# Nanobody mutations at the surface of a Tox-MPTase4 domain

One histidine stands out at this site on the Tox-MPTase4 domain-containing protein from Chryseobacterium: the starting nanobody reaches it from CDR1, CDR3 and the framework. On one side of it lies a hydrophobic patch of phenylalanine, tyrosine and isoleucine, and on the other a polar surface of amides and glutamates. All structures here are modeled, so every effect on binding is a prediction rather than a measurement.

Target sequence: MFLRYDATELTVQHEVWHIDDFKKLGFDEYHNTPNWKLEELVWERVWKQKNRWTQEEIIDSYKYYKTECGRQGADYKIVEELEKLIK

Starting nanobody: QVQLVETGGGSVQAGDSLTLSCAASERTLGVRFLGWYRQVPGKEREPVAALLVKGNVPNYADSVEGRFTISRDNAKNTMYLRMSSLKPEDTAVYYCAAKVQNYYGRRESYWGQGTQVTVSS

Residues are numbered sequentially along each chain, not by an antibody scheme. All mutations are in the binder, and each mutant is made from, and compared with, the best design so far.

## 1. R32Y

R32Y, in CDR1, is predicted to be severely damaging and is dropped. The arginine forms a salt bridge with target E39 and lies against target N35, to which it also hydrogen-bonds. Tyrosine has no positive charge to offer the glutamate, a plausible cause of the decline, but the mutant cannot be placed reliably on the target and its contacts are unknown.

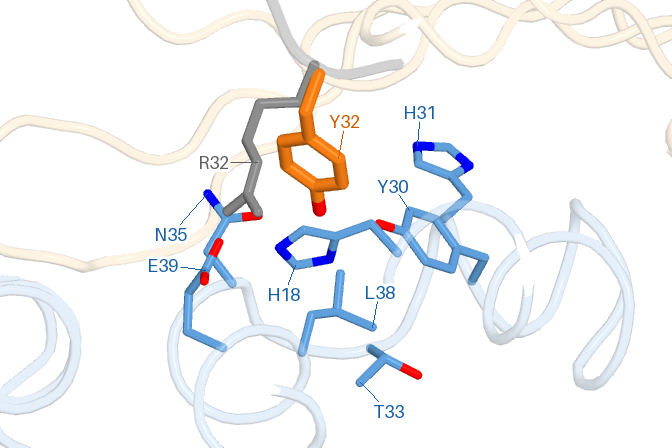
R32Y overlaid on the earlier design's pose, with the old side chain in gray, the new one in orange and target residues, including H31, N35 and E39, in blue. Only one of the repeated predictions is pictured each time, with dashes for its possible hydrogen bonds; only those that persist from model to model count as bonds in the text.

## 2. F33L and K54V

With F33L in CDR1 and K54V in CDR2, the mutant ranks far higher. Leucine keeps the phenylalanine's contacts with target F22 and H31 but loses target F27. Valine gives up the lysine's salt bridge to target E15, while still touching that residue and adding target I19. Elsewhere, binder K99 gains a hydrogen bond to target N35, binder E108 meets target P34, and binder Y103 loses its packing against target R71.

Compact nonpolar side chains may fit the hydrophobic patch better, although neither mutation can be credited alone. Both are carried forward.

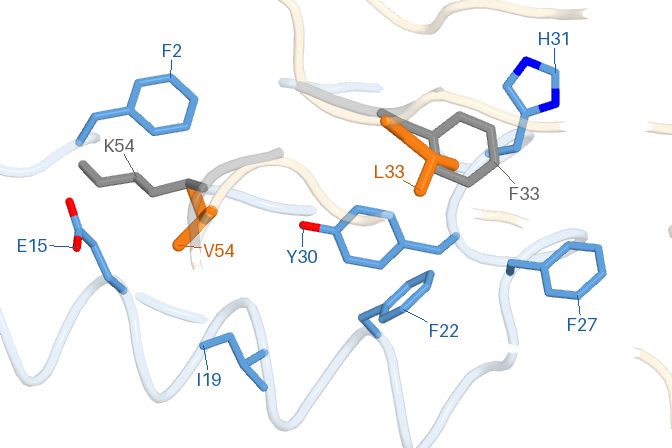
F33L and K54V with target residues including E15, I19, F22, F27 and H31.

## 3. G105R and R107V

The CDR3 pair G105R and R107V comes out far behind in the prediction and is not kept. Neither original residue has a steady contact with the target, and the mutant has no dependable pose, so contacts do not explain the result. An altered loop shape is one possibility.

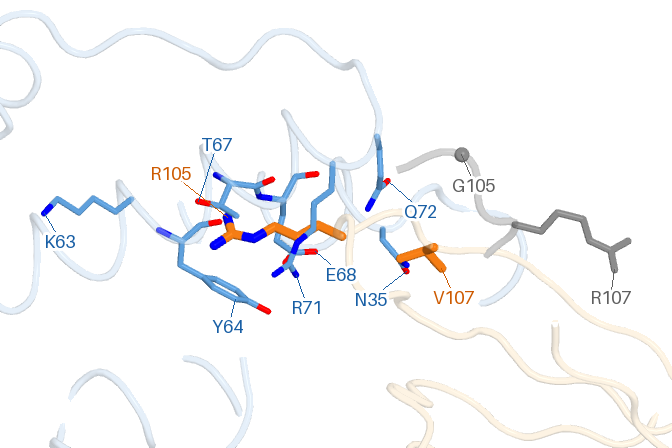
G105R and R107V overlaid on the earlier pose, with target residues including N35, E68, R71 and Q72.

## 4. Y104S

Y104S, in CDR3, is predicted to be harmless but brings no gain, so Y104 stays. The tyrosine only grazes target R71, and serine makes no lasting contact. The aromatic ring appears to contribute little at this edge of the interface.

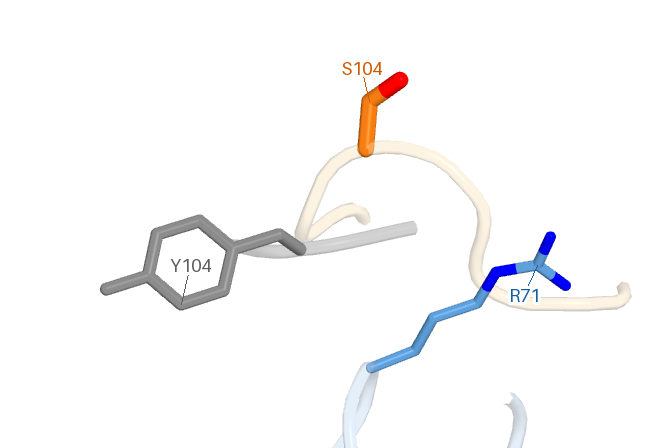
Y104S beside target R71.

## 5. N59Y and R107V

Combining N59Y in CDR2 with R107V in CDR3 is expected to reduce affinity sharply, and the pair is discarded. Binder N59 rests against target F22 and F27, whereas R107 has no steady partner on the target. The mutant's placement is uncertain, and this comparison alone cannot assign the loss to either mutation.

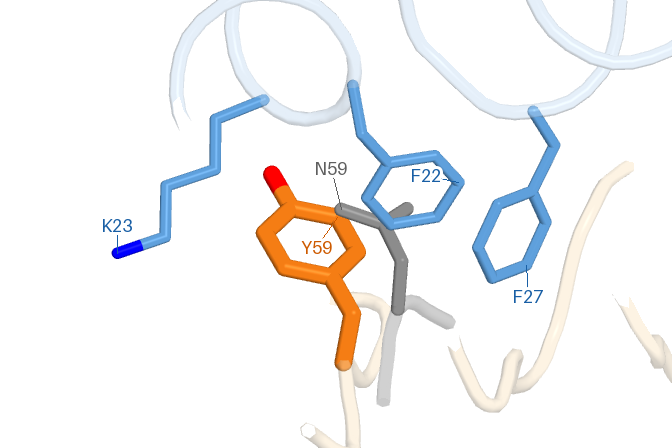
N59Y with target F22, K23 and F27.

## 6. R32Y and G105R

The mutant carrying R32Y in CDR1 and G105R in CDR3 ranks far lower and is set aside. No reliable complex emerges. G105 has no regular target contact to lose, but replacing R32 again removes the charge that pairs with target E39. Given mutant 1, R32Y is the likelier cause.

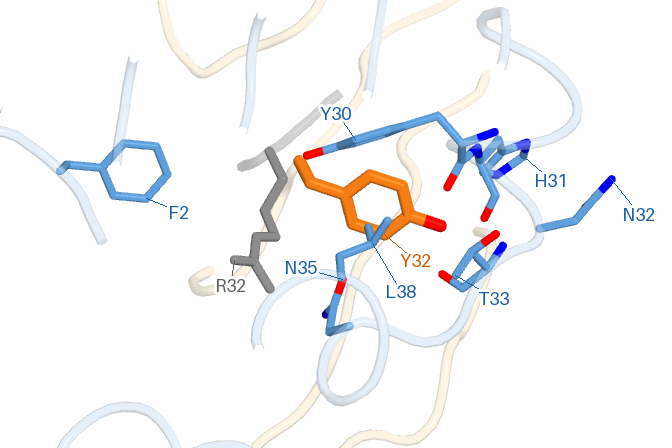
R32Y overlaid on the earlier pose, near target H31, T33, N35 and L38.

## 7. R32Y

R32Y alone, now alongside the retained L33 and V54, again comes out far behind in the prediction and is dropped. The arginine's hydrogen bond to target N35 and salt bridge to target E39 give way to a complex with no trustworthy arrangement. The same result in two backgrounds suggests that this polar spot prefers a long, flexible cation to a neutral ring.

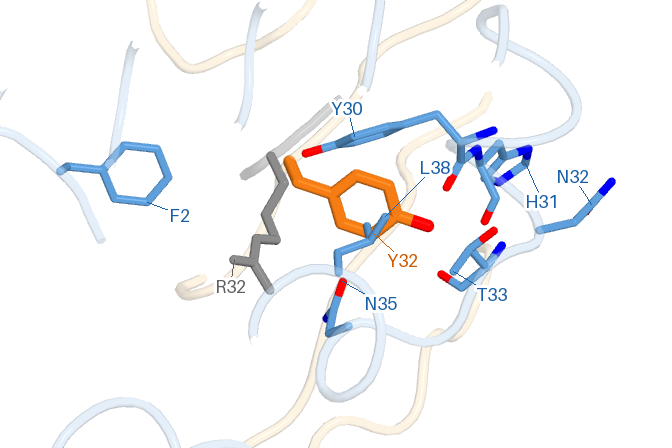
R32Y superimposed on the earlier pose, with target residues including Y30, H31 and N35.

## 8. G105R

On its own, G105R is predicted to be tolerated, leaving the ranking about the same. Unlike glycine, this CDR3 arginine forms a backbone-to-backbone hydrogen bond with target R71 and touches target Q72 and G73. These contacts bring no net predicted benefit, so G105 stays. The result points to the accompanying mutations as the source of the losses in mutants 3 and 6.

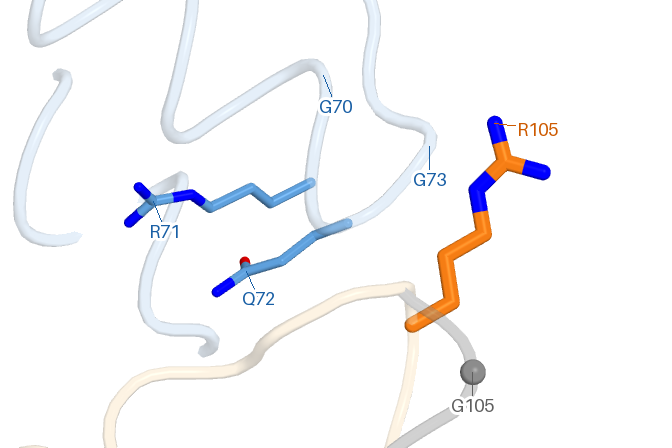
G105R with target G70, R71, Q72 and G73.

## 9. L52F

L52F, in CDR2, is predicted to be harmful and is not adopted. Phenylalanine retains the leucine's contacts with target I19, F22 and Y30 and adds target H18. However, binder R32, Y37 and V54 lose their packing against target N35, H31 and I19, respectively. The larger ring may nudge the binder out of position, gaining a local contact at the expense of the wider fit.

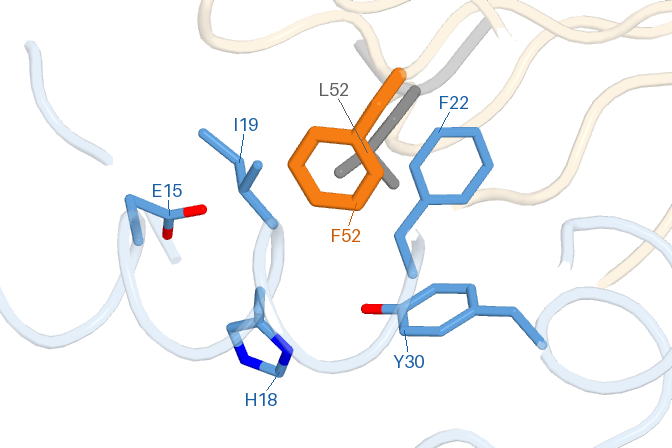
L52F among target E15, H18, I19, F22 and Y30.

## 10. R107V

R107V by itself ranks far lower, and this CDR3 position keeps its arginine. Valine touches target N35, whereas arginine has no steady target contact. Binder K99 gains a hydrogen bond to the backbone of target Y30 but loses the one to N35, and binder R32 and V54 no longer pack against target N35 and I19, respectively.

R107 may therefore support the interface indirectly, perhaps through the shape of CDR3. Its replacement could account for the results of mutants 3 and 5.

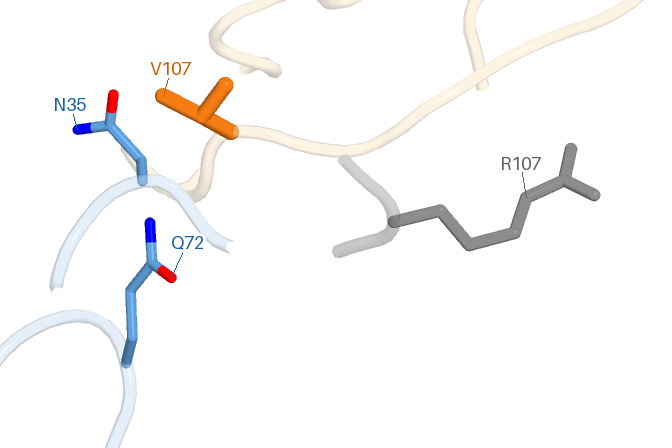
R107V near target N35 and Q72, with the earlier binder overlaid on the new pose.

## 11. S109N

S109N, in CDR3, comes out about level in the prediction and is not carried forward. Serine hydrogen-bonds to target H31, while the longer asparagine only brushes it. That bond seems dispensable, possibly because binder Y37, K99 and W111 also engage the histidine.

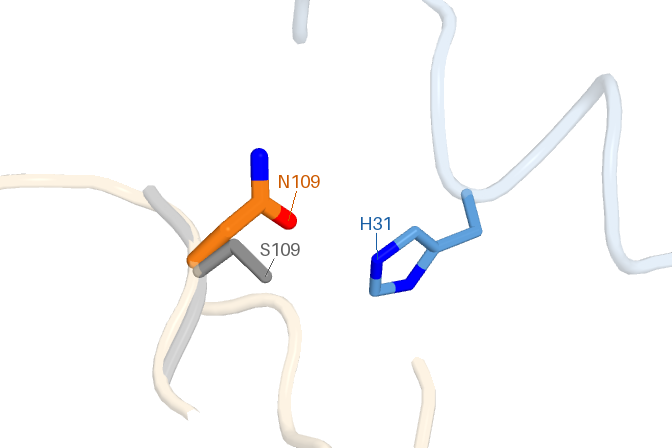
S109N beside target H31.

## 12. N59Y

N59Y alone is expected to enhance affinity, and it joins F33L and K54V in the best design so far. The CDR2 tyrosine keeps the asparagine's contacts with target F22 and F27 and extends to target G26, while binder L33 gains contact with target F27. A broad ring probably covers these phenylalanines and the neighboring glycine better than a small polar amide does. In mutant 5, R107V apparently masks this benefit.

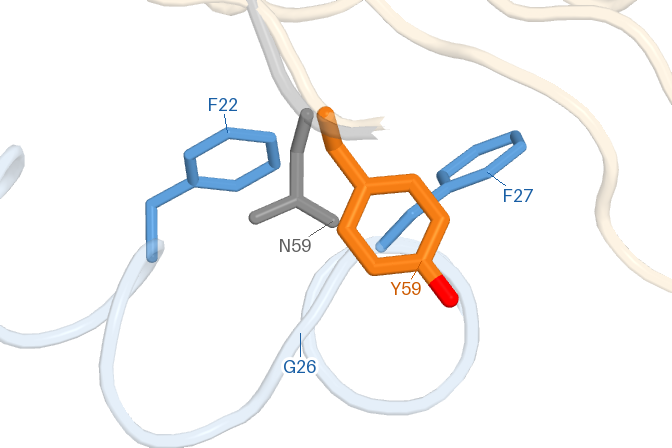
N59Y with target F22, G26 and F27.

## 13. L33M

The CDR1 mutation L33M is predicted to be highly damaging, so leucine remains. L33 sits against target F22, F27 and H31, whereas the methionine mutant cannot be positioned with confidence. Both side chains are hydrophobic, and phenylalanine also supports an interface here in the starting design. Methionine's flexible, unbranched chain may fill the space less well, although no contacts are available to confirm this.

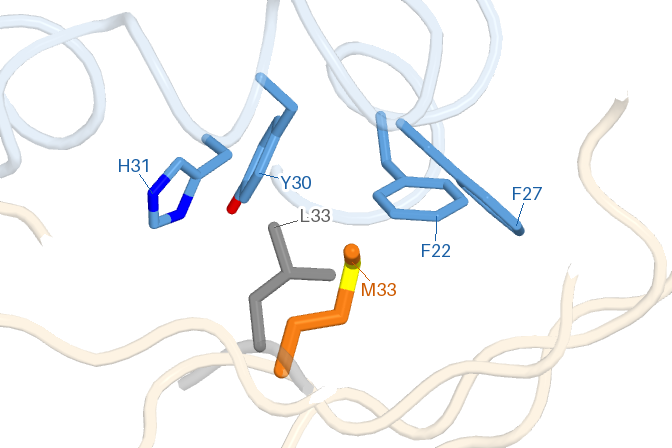
L33M with target F22, F27, Y30 and H31.

## 14. N102Q

N102Q, in CDR3, ranks about the same, and N102 is retained. Asparagine hydrogen-bonds to target N35 and Q72 and lies against the latter. Glutamine, one carbon longer, preserves the interactions with Q72 but loses the bond to N35. Either amide seems adequate for this polar surface.

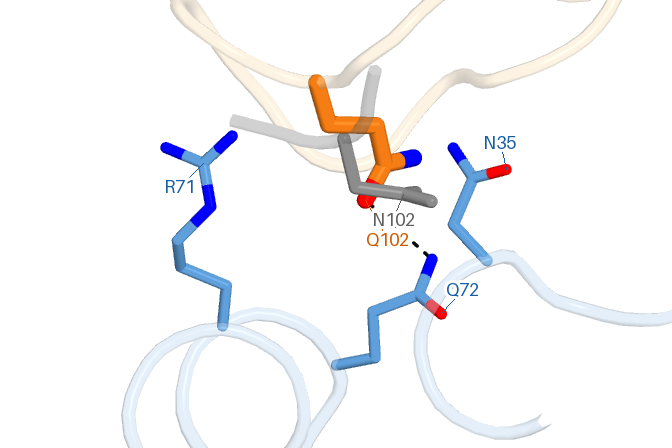
N102Q with target N35, R71 and Q72.

## 15. A50Y and Y59W

Together, the CDR2 mutations A50Y and Y59W are expected to reduce affinity greatly, and neither is kept. Binder A50 touches target F27, and binder Y59 covers target F22, G26 and F27. Enlarging both side chains around the same phenylalanine may overcrowd it, but the mutant lacks a credible pose and the two effects cannot be separated.

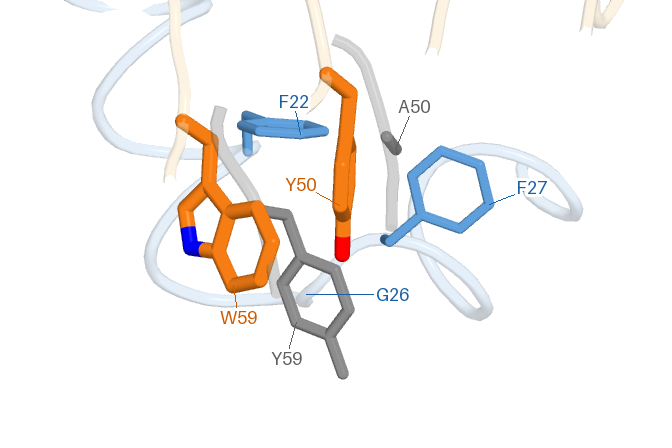
A50Y and Y59W with target F22, G26 and F27.

## 16. A50Y and V57S

A50Y paired with V57S, also in CDR2, comes out far behind in the prediction and is discarded. Tyrosine adds bulk where alanine meets target F27, and serine removes nonpolar surface that valine presents to target I19 and F22. The new contacts are unresolved. A50Y is suspect because mutant 15 shares it, but V57S could also be responsible.

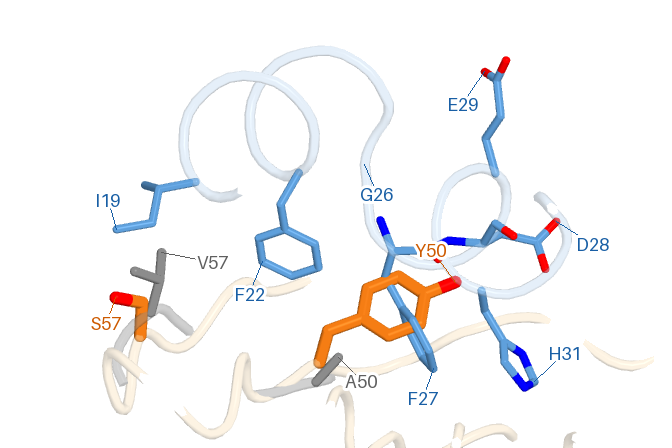
A50Y and V57S overlaid on the earlier pose, with target residues including I19, F22, F27 and D28.

## 17. R32N and V54H

With R32N in CDR1 and V54H in CDR2, the mutant ranks far lower and is not retained. Asparagine is short and neutral, so it cannot reproduce the arginine's salt bridge to target E39. Histidine introduces a larger, polar ring where valine touches target E15. Loss of the charge would fit the R32Y results, but the mutant's geometry is uncertain and neither mutation is isolated.

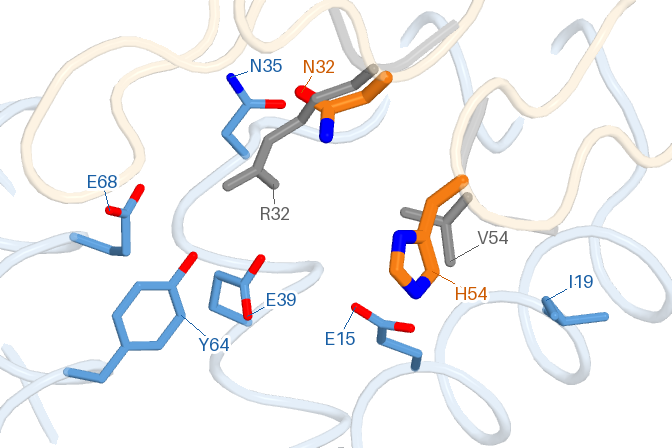
R32N and V54H overlaid on the earlier pose, with target residues including E15, I19, N35 and E39.

## 18. Y103K

Y103K, in CDR3, is predicted to be very harmful and is dropped. The tyrosine makes only glancing contact with target R71 and the mutant has no well-defined placement, so contacts do not explain the size of the loss. Lysine might be repelled by that arginine, or the ring might help to organize the loop.

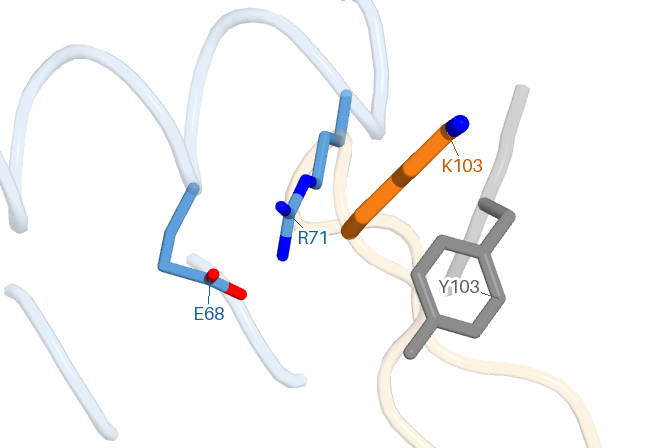
Y103K overlaid on the earlier pose, with target E68 and R71.

## The final design and what the target favors

The best design overall is mutant 12, which carries F33L, K54V and N59Y. It ranks far higher than the starting nanobody, and its interface is predicted with confidence.

Final nanobody: QVQLVETGGGSVQAGDSLTLSCAASERTLGVRLLGWYRQVPGKEREPVAALLVVGNVPYYADSVEGRFTISRDNAKNTMYLRMSSLKPEDTAVYYCAAKVQNYYGRRESYWGQGTQVTVSS

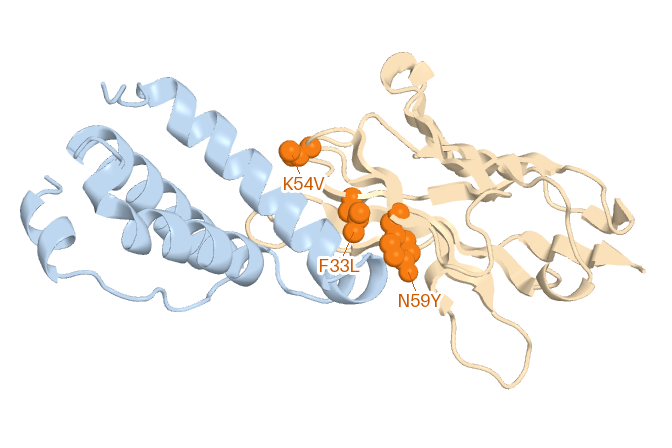
The whole final complex, with the target in pale blue, the binder in pale orange and the side chains changed by F33L, K54V and N59Y as orange spheres.

Over the target's hydrophobic patch of I19, F22, F27 and Y30, the predictions favor closely fitted, largely nonpolar side chains: binder L33, A50, L52 and V57, with tyrosine at 59 and V54 nearby against target E15. The support for L33 and V54 over the starting residues applies to them as a pair. Framework residues complete this face, although none is varied here. Binder Y37 hydrogen-bonds to target D28 and H31, binder P47 meets target F27 and D28, and binder W111 lies against target H31.

On the polar side, the predictions favor arginine at binder position 32, opposite target E39. The modeled interface also has hydrogen bonds from binder K99, the V100 backbone and E108 around target N35, and from binder Q101 to target E68. Either amide at position 102 serves target Q72, and Y104S, G105R and S109N are each tolerated without gain.

The predictions argue against tyrosine at 32, methionine at 33, phenylalanine at 52, lysine at 103 and valine at 107, and less certainly against a bulky residue at 50. They favor preserving the overall fit above simply adding contacts, which includes keeping binder Y103 and R107 even though these make little or no direct contact with the target.